The target is an MPN domain-containing protein from Ereboglobus luteus. The site is a surface near its C-terminus, made up of helices, a short strand and neighbouring loops, and the binder is an antibody Fv with a heavy and a light chain. All structures and binding outcomes here are computed predictions, with no affinity measurements behind them.

Target sequence: MRPFCAGAEVEKFWVLCLNRKNRLLKLVELSSGTATQALAGTREIFREALREGAVGIICAHNHPSGDPMPSAQDIQTTRRIREGAKVVGIDLIDHVIVGEAANDPAGAGWYSFKMAGLL

Starting Fv: VH: QVQLVQSGAEVKKPGSSVKVSCKASGGNFRRHTISWVRQAPGQGLEWMGGILPEGGLANYAQKFQGRVTITADESTSTAYMELSSLRSEDTAVYYCARLEYLKKRGTNRHGVGLYIWGQGTTVTVSS VL: QSALTQPASVSASPGQSITISCTGTSSNIGGGDPVSWYQQHPGKAPKLLIFDVSYRASGVSHRFSGSKSGNTASLTISGLQAEDEADYYCASNGKEGRWVFGTGTKVTVL

Co-folded model of the target and the binder:
């Protein structure tokens, strides 16, 4: 995911659609309008995931600042996607925010909601 | 160098609540998840939940949902865990721990682990 | 969310090697979830030894190593020493990011 985010000037949101063997079926980039309205992208996420026959998804987006710390909006969006995933029977495996190591005080350059215990 | 110092031991009656504090010194308190882990006498470690102090987002283990509240106060760099409706089986040592992003030696990649721990707080629930 | 299964106890003589198993499922350890290992001496807080299956935390002896095969992660202690006598726990990020600890293993140095 990091190569796709490098040098981006605006937030972009990606969905990795996965099969039962955790193989990538499709990498979906949400339209730029829905990236500005990240909450509205939930419908698009599940439309694409169901269209591909995915049983699991990984969501990712970047912060143009390079700081991968989640915003309040990122947190709310993650919870909405989780609830939608339960209803449609698709596993939300993780949500990852991608930044740059140089702009992350922790030096990692990414934030995983699952690993943080906040998914 | 970051340290977590917890509040002192507590003795409580069944049905009451306990609130344990975890004060961080050093480091960037608001950016690091604080987890709470308990250990009953002679038993293993049990994750209760955690909080990101920036924004106050908490997540809880399903077992404790509805009884535990985890909060953080950025002005004092202190996290809190409150457990209500106490029962005798809640007798345990309660730890706070800070999640760290750790560099994988020999690479530029990172992983995570509960690297910084408080000293533990003993809570005894008895009649 | 079931705890990860570990043997209750393992013992060996000084200088020997031991291996502690941590068995999960295809949906967690077998599915690629990271595994960490913690050492706990009596009366003390746990100490992180290994994160992400095989990486040692800073300051941890090279005698500790981690690995994974299928649904089982393993911690190996080579050159067993008296100070290695402690309880050992694996942990992983369970479903929905809810951390799960293993059942724990008491290591006795004979």
């Amino acid at each position: 995911m990091r190569p796709f985010c490098a040098g981006a000037e605006v937030e972009k949101f990606w969905v990795l659609c996965l099969n039962r063997k955790n193989r990538l079926l499709k990498l979906v980039e949400l339209s730029s309008g829905t990236a500005t309205q990240a909450l509205a992208g939930t419908r698009e996420i599940f439309r694409e995931a169901l269209r591909e026959g995915a049983v699991g998804i990984i969501c990712a987006h970047n912060h143009p600042s390079g700081d991968p710390m989640p915003s309040a909006q990122d947190i709310q969006t993650t919870r909405r996607i989780r609830e939608g995933a339960k209803v449609v029977g698709i596993d939300l495996i993780d949500h990852v925010i991608v930044g740059e190591a140089a702009n992350d005080p922790a030096g990692a350059g990414w934030y995983s909601f699952k690993m943080a215990g906040l998914l | 160098q970051v340290q977590l110092v917890q509040s002192g031991a507590e003795v409580k009656k069944p049905g009451s609540s306990v609130k344990v504090s975890c004060k961080a010194s050093g480091g960037n308190f608001r950016r690091h998840t604080i987890s709470w882990v308990r250990q009953a006498p002679g038993q293993g470690l049990e994750w209760m939940g955690g909080i990101l102090p920036e924004g106050g987002l908490a997540n809880y283990a399903q077992k404790f949902q509805g009884r535990v509240t985890i909060t953080a106060d950025e002005s004092t760099s202190t996290a809190y865990m409150e457990l209500s409706s106490l029962r005798s089986e809640d007798t345990a040592v309660y730890y706070c721990a800070r999640l760290e992003y750790l560099k994988k030696r020999g690479t530029n990649r990172h992983g995570v682990g509960l690297y910084i721990w408080g000293q533990g707080t003993t809570v005894t629930v008895s009649s | 969310q079931s705890a990860l299964t570990q043997p209750a106890s393992v013992s060996a003589s000084p200088g020997q090697s031991i291996t502690i198993s941590c068995t999960g499922t295809s949906s967690n350890i077998g599915g690629g979830d990271p595994v960490s290992w913690y050492q706990q001496h009596p009366g003390k807080a746990p100490k992180l030894l290994i994160f992400d299956v095989s990486y040692r935390a800073s300051g941890v002896s090279h005698r500790f190593s981690g690995s994974k095969s299928g649904n089982t992660a393993s911690l190996t202690i080579s050159g067993l020493q008296a100070e290695d006598e402690a309880d050992y726990y694996c942990a992983s990020n369970g479903k929905e990011g809810r951390w799960v600890f293993g059942t724990g293993t008491k290591v006795t140095v004979l």

Residues are numbered sequentially along each chain, not by an antibody scheme. Each variant is made from the current lead and compared with it, beginning with the starting Fv.

## Variant 1: heavy Gly50Asp

Heavy Gly50, in CDR-H2, only grazes target Leu118. With Gly50Asp, predicted affinity falls sharply, and the lead is unchanged. The model finds no reliable binding pose, possibly because there is little room for a side chain here, particularly a charged one beside a leucine.

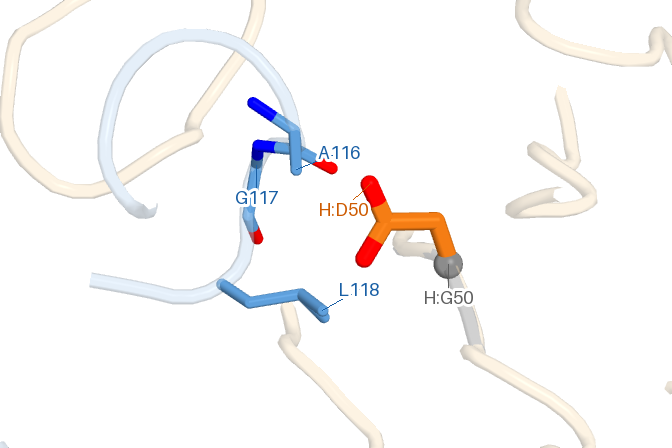
Heavy Gly50Asp, placed on the lead's pose near target Ala116, Gly117 and Leu118, with the old side chain gray, the new one orange and target residues blue. Throughout, dashed lines are the polar contacts of just the one model drawn; the text counts only contacts that most of the models share.

## Variant 2: heavy Leu52Met+Leu57Ser

Both leucines of CDR-H2 lie against target Leu118; heavy Leu52 also meets target Met69, and heavy Leu57 meets target Ile75 and Arg79. The double mutant is much less likely to bind, by the model, and is discarded. No dependable complex emerges. Serine would remove much nonpolar surface, but its effect cannot be separated from the methionine's.

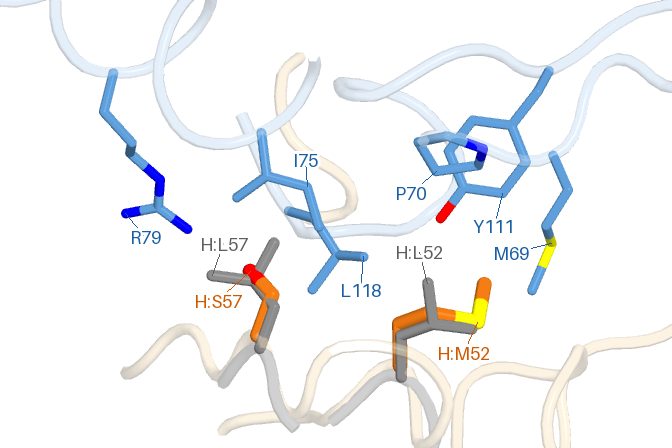
Heavy Leu52Met+Leu57Ser, placed on the lead's pose near target Met69, Ile75, Arg79 and Leu118.

## Variant 3: light Asn93Leu

Light Asn93, in CDR-L3, rests against target Lys114 and hydrogen-bonds to its backbone. Predicted affinity rises with Asn93Leu, which becomes the current lead. The leucine packs against target Met115, a nonpolar pairing that plausibly outweighs the lost bond. Elsewhere, heavy Thr33 gains a hydrogen bond to the backbone of target Ala116, while light Trp99 loses its bond to that of Met115.

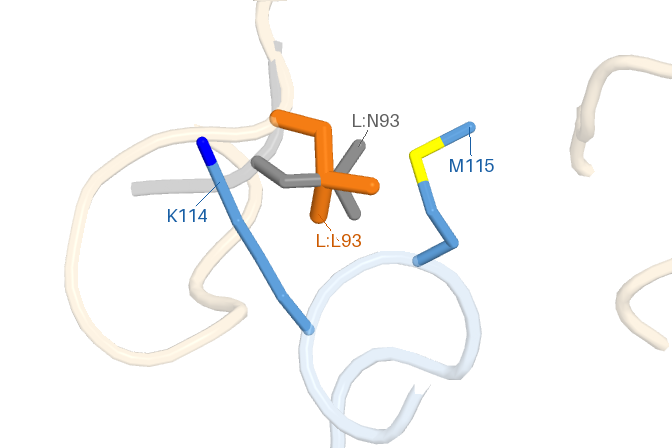
Light Asn93Leu beside target Lys114 and Met115.

## Variant 4: heavy Arg31Val

Heavy Arg31, in CDR-H1, forms a salt bridge with target Asp67 and lies along target Met69 and Pro105. Valine makes the Fv less likely to bind, by the model, so arginine stays. Only the Met69 contact survives at this position, and light Asp33 also loses its salt bridge to target Lys114. Arginine's reach and charge probably suit this acidic loop.

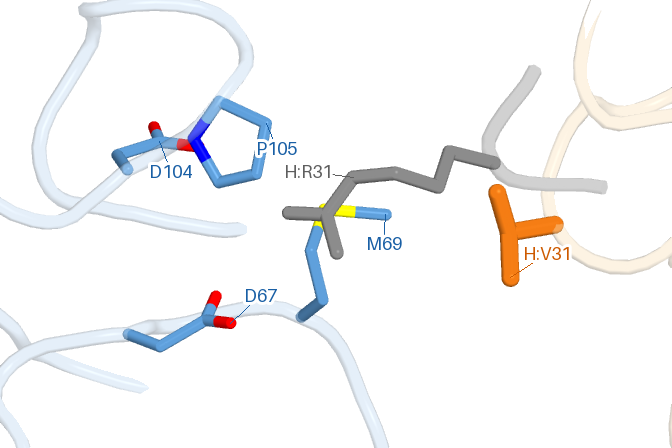
Heavy Arg31Val with target Asp67, Met69, Asp104 and Pro105.

## Variant 5: heavy Thr33Leu

Heavy Thr33 hydrogen-bonds to the backbone of target Ala116. On mutation to leucine, predicted affinity falls steeply, and the variant is dropped. Its placement on the target is uncertain, but leucine has no hydroxyl to make that bond and may also be too large.

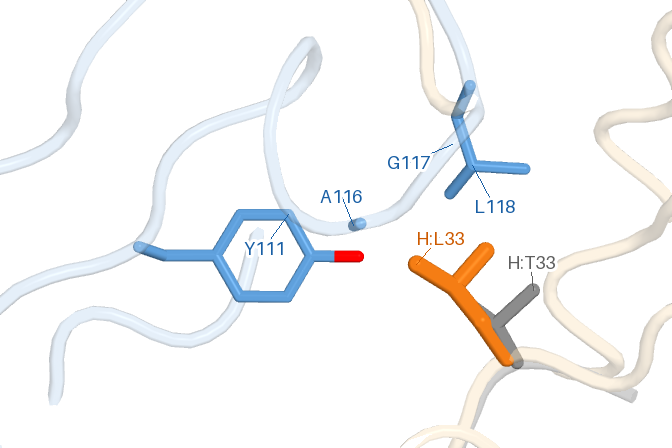
Heavy Thr33Leu, placed on the lead's pose near target Tyr111, Ala116, Gly117 and Leu118.

## Variant 6: heavy Arg30Lys

Heavy Arg30 makes only glancing contact with target Met69. Predicted affinity is essentially unchanged by Arg30Lys, and the lead keeps its arginine. Lysine brushes Met69 just as lightly, as might be expected of a charge-preserving exchange at the rim of the interface.

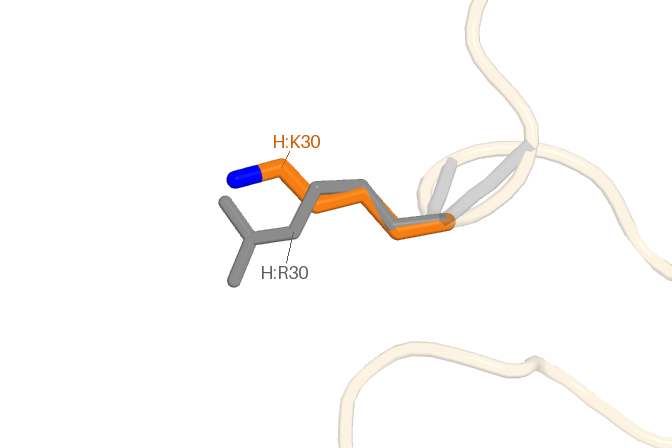
Heavy Arg30Lys, with no target residue near enough to draw.

## Variant 7: heavy Thr33Phe+Gly50Asp

This variant replaces both heavy Thr33, bonded to the backbone of target Ala116, and heavy Gly50, at the edge of target Leu118. By the model it is far less likely to bind, and the lead stands. No trustworthy pose is found. Gly50Asp was already damaging alone, so little can be learned about the phenylalanine.

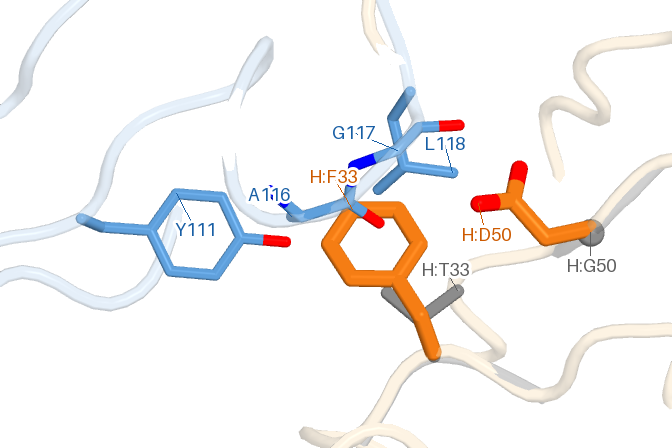
Heavy Thr33Phe+Gly50Asp, placed on the lead's pose near target Tyr111, Ala116, Gly117 and Leu118.

## Variant 8: heavy Leu57Tyr

In the current lead, heavy Leu57 nestles among target Ile75, Arg79, Phe113 and Leu118. Tyrosine brings a large fall in predicted affinity and is not retained. The model cannot settle on a complex. Together with the earlier serine-containing variant, this suggests a hollow that suits a medium-sized aliphatic side chain.

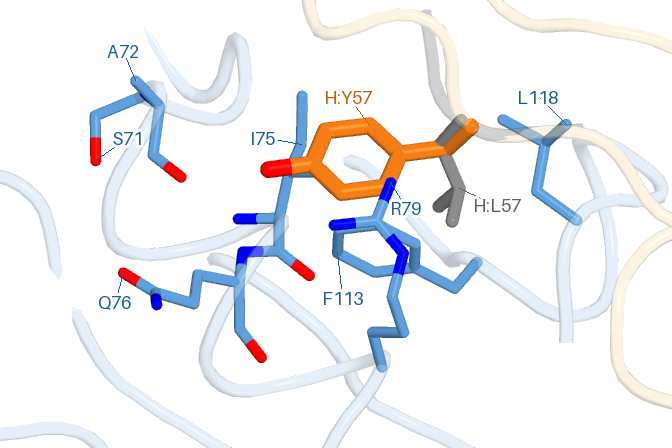
Heavy Leu57Tyr, placed on the lead's pose near target Ile75, Arg79, Phe113 and Leu118.

## Variant 9: heavy Tyr101Trp+His110Tyr

In CDR-H3, heavy Tyr101 contacts target Trp110, and heavy His110 contacts target Ala108. The pair of mutations makes binding more likely, by the model, and both are carried forward. Heavy Trp101 spreads across target Ala106, Trp110, Tyr111 and Met115, while heavy Tyr110 covers target Gly107 and Ala108. The larger rings probably bury more surface, although neither can be credited individually.

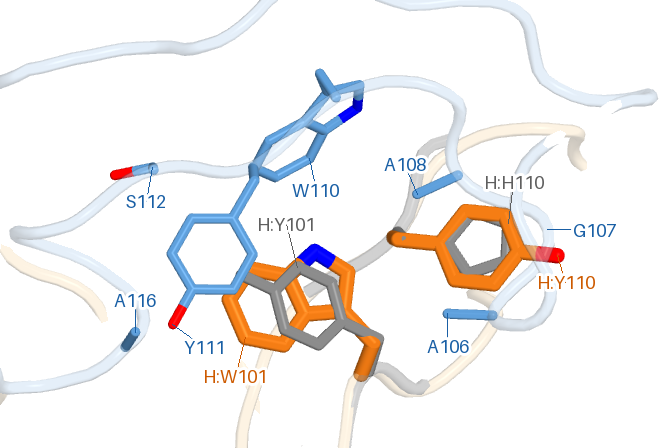
Heavy Tyr101Trp+His110Tyr with target Ala106, Gly107, Ala108, Trp110 and Tyr111.

## Variant 10: heavy Thr33Val+Gly55Asp

Heavy Thr33 bonds to the backbone of target Ala116, and the backbone of heavy Gly55 hydrogen-bonds to target Arg79. Predicted affinity falls heavily when both are mutated, and neither mutation is kept. The binding mode is left unresolved. Valine matches threonine's shape but lacks its hydroxyl, and aspartate may disturb a turn that needs glycine; either could be responsible.

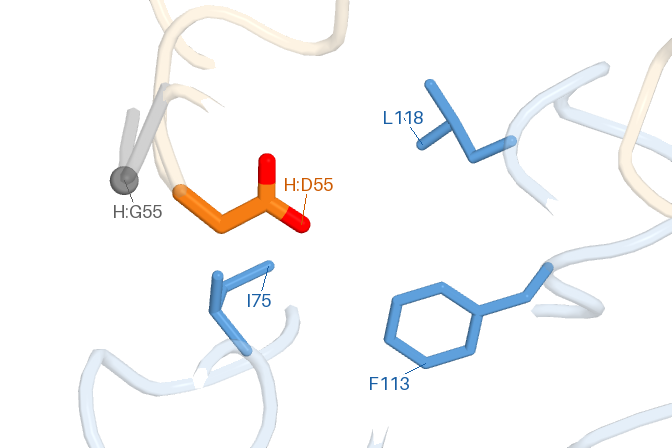
Heavy Gly55Asp, placed on the lead's pose near target Ile75, Phe113 and Leu118.

## Variant 11: heavy Gly50Phe+Ala58Phe

Heavy Gly50 skims target Leu118, while heavy Ala58 hydrogen-bonds through its backbone to target Arg82. With phenylalanine at both positions, the Fv is much less likely to bind, by the model, and the lead remains. No credible pose results. Crowding at heavy position 50 would fit the aspartate variants too, though Ala58Phe may contribute.

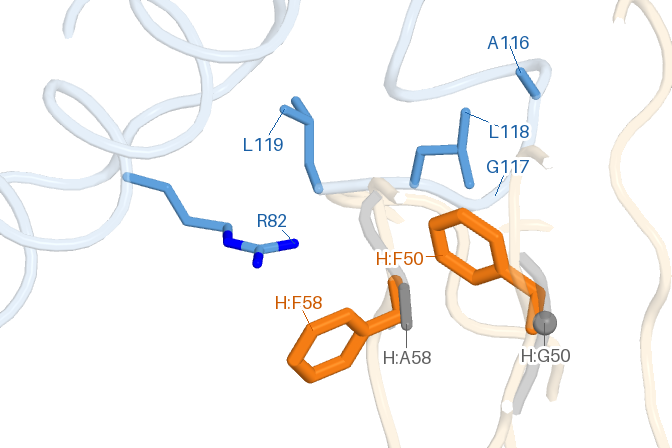
Heavy Gly50Phe+Ala58Phe, placed on the lead's pose near target Arg82, Gly117, Leu118 and Leu119.

## Variant 12: heavy Glu54Gln

Heavy Glu54 lies against target Met69. Changing it to glutamine raises predicted affinity, and the variant takes over as lead. Gln54 keeps that contact and adds a hydrogen bond to the backbone of target Pro70, while heavy Arg31 gains a salt bridge to target Asp104. The amide can donate a hydrogen bond where a carboxylate cannot, and losing a negative charge probably helps near the target's aspartates.

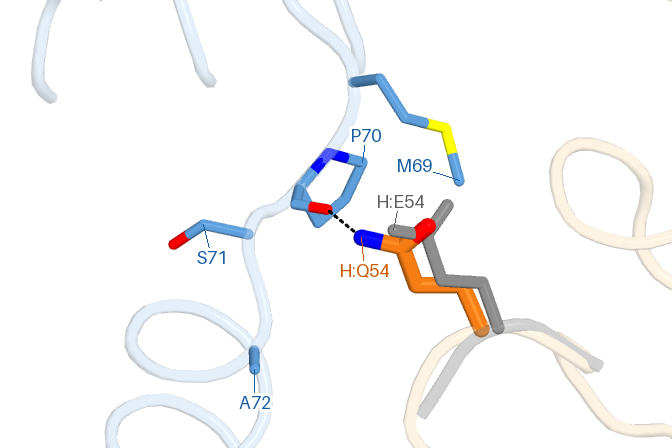
Heavy Glu54Gln beside target Met69, Pro70, Ser71 and Ala72.

## Variant 13: heavy Gly56Trp+Trp101Phe

The backbone of heavy Gly56 bonds to target Arg79, and heavy Trp101 now touches target Trp110, Tyr111 and Ala116. A large fall in predicted affinity follows, so both residues are left as they were. Heavy Trp56 lies on target Ile75, Arg79 and Leu118 but lacks the backbone bond, and heavy Phe101 reaches only target Met115 and Ala116. Heavy Leu52 and Gln54 leave target Met69, and heavy Leu57 leaves target Ile75. Displacement of CDR-H2 and lost aromatic packing may both matter.

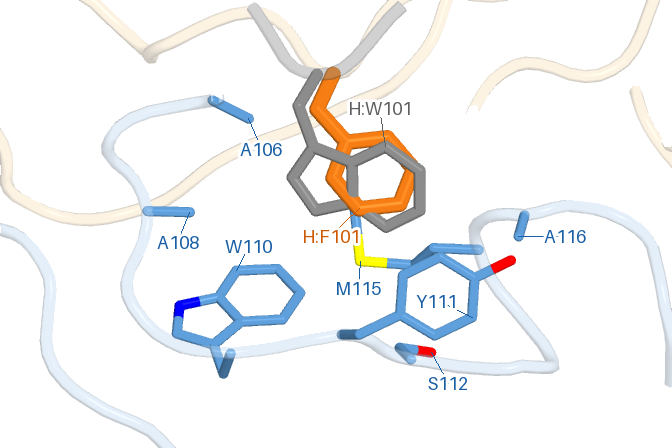
Heavy Trp101Phe with target Trp110, Tyr111, Met115 and Ala116.

## Variant 14: heavy Ala58Thr + light Glu96Gly

Heavy Ala58 makes a backbone hydrogen bond to target Arg82, and light Glu96 just reaches target Leu119. This variant is more likely to bind, by the model, and becomes the current lead. Heavy Thr58 preserves the bond, light Gly96 grazes target Leu118 and Leu119, and light Asp33 loses its salt bridge to target Lys114. These contacts do not explain the gain or show which mutation provides it.

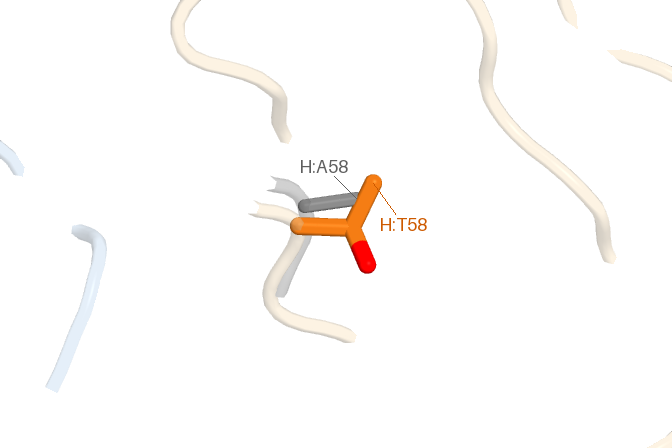
Heavy Ala58Thr, with no target residue within drawing range.

## Variant 15: light Gly94Asp

Light Gly94 has only marginal contact with target Lys114. Predicted affinity falls with aspartate here, and glycine is retained. Light Asp94 stays at the fringe of Lys114, and light Asp33 regains its salt bridge to that lysine. However, light Gly97 loses a backbone-to-backbone hydrogen bond with target Leu119, suggesting that CDR-L3 relies on glycine for its shape.

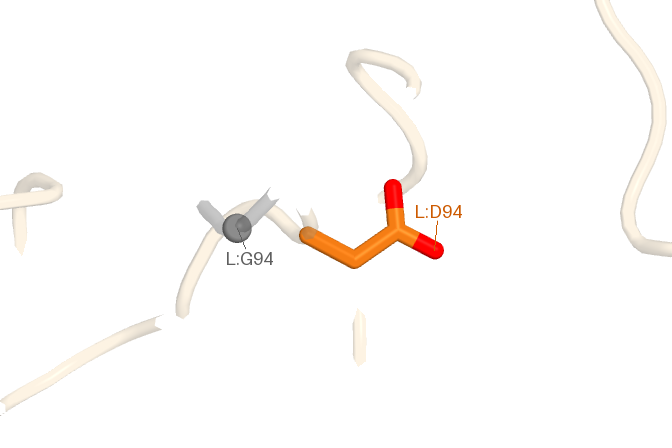
Light Gly94Asp, with no target residue close enough to show.

## Variant 16: light Leu93Phe

Light Leu93 sits against target Met115. The model rates the phenylalanine variant far less likely to bind, and leucine stays. The ring contacts target Gly117 instead. Light Pro34 also leaves Met115, heavy Tyr110 leaves target Gly107, and heavy Gly55 loses its bond to target Arg79, although heavy Trp101 gains one to the Met115 backbone. The position seems to favor a nonpolar side chain, but one smaller than phenylalanine.

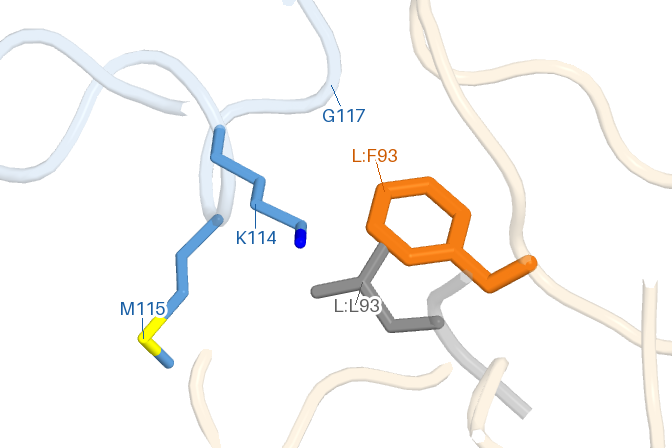
Light Leu93Phe with target Lys114, Met115 and Gly117.

## What the target favors

The best design is variant 14, which carries heavy Glu54Gln+Ala58Thr+Tyr101Trp+His110Tyr and light Asn93Leu+Glu96Gly. Its predicted affinity is far above that of the starting Fv, and its interface is modelled with confidence.

Final Fv: VH: QVQLVQSGAEVKKPGSSVKVSCKASGGNFRRHTISWVRQAPGQGLEWMGGILPQGGLTNYAQKFQGRVTITADESTSTAYMELSSLRSEDTAVYYCARLEWLKKRGTNRYGVGLYIWGQGTTVTVSS VL: QSALTQPASVSASPGQSITISCTGTSSNIGGGDPVSWYQQHPGKAPKLLIFDVSYRASGVSHRFSGSKSGNTASLTISGLQAEDEADYYCASLGKGGRWVFGTGTKVTVL

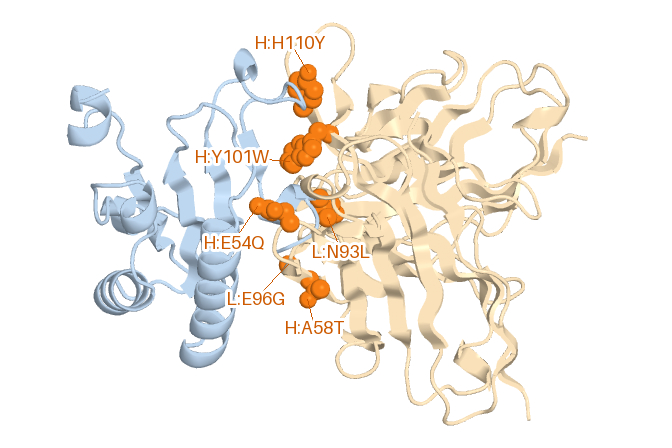
The final complex, with the target pale blue, the binder pale orange and side chains that differ from the start as orange spheres.

The predictions favor well-fitted nonpolar side chains at the centre of the interface. Heavy Leu52 and Leu57 cover target Leu118 and its surroundings, while light Leu93, light Pro34 and heavy Val112 gather around target Met115. Large aromatics, favored as a pair at heavy positions 101 and 110, suit the surface from target Ala106 to Tyr111.

Around this core, the predictions favor arginine at heavy 31 for target Asp67 and Asp104, a neutral amide at heavy 54 beside target Met69, and threonine at heavy 33 for the Ala116 backbone. The backbone of heavy Gly55, Gly56 and Thr58 holds target Arg79 and Arg82. Heavy Asn59 and light Gly97 bond to the backbone of the target's C-terminal tail, and light Lys95 pairs with target Asp91.

The changes to avoid, by the model, are aromatic rings at heavy 57 or light 93, loss of the heavy 33 hydroxyl or the heavy 31 arginine, and replacement of glycine at heavy 50 or light 94. Heavy Gly55 and Gly56 are probably also best preserved, although each was changed only alongside another mutation.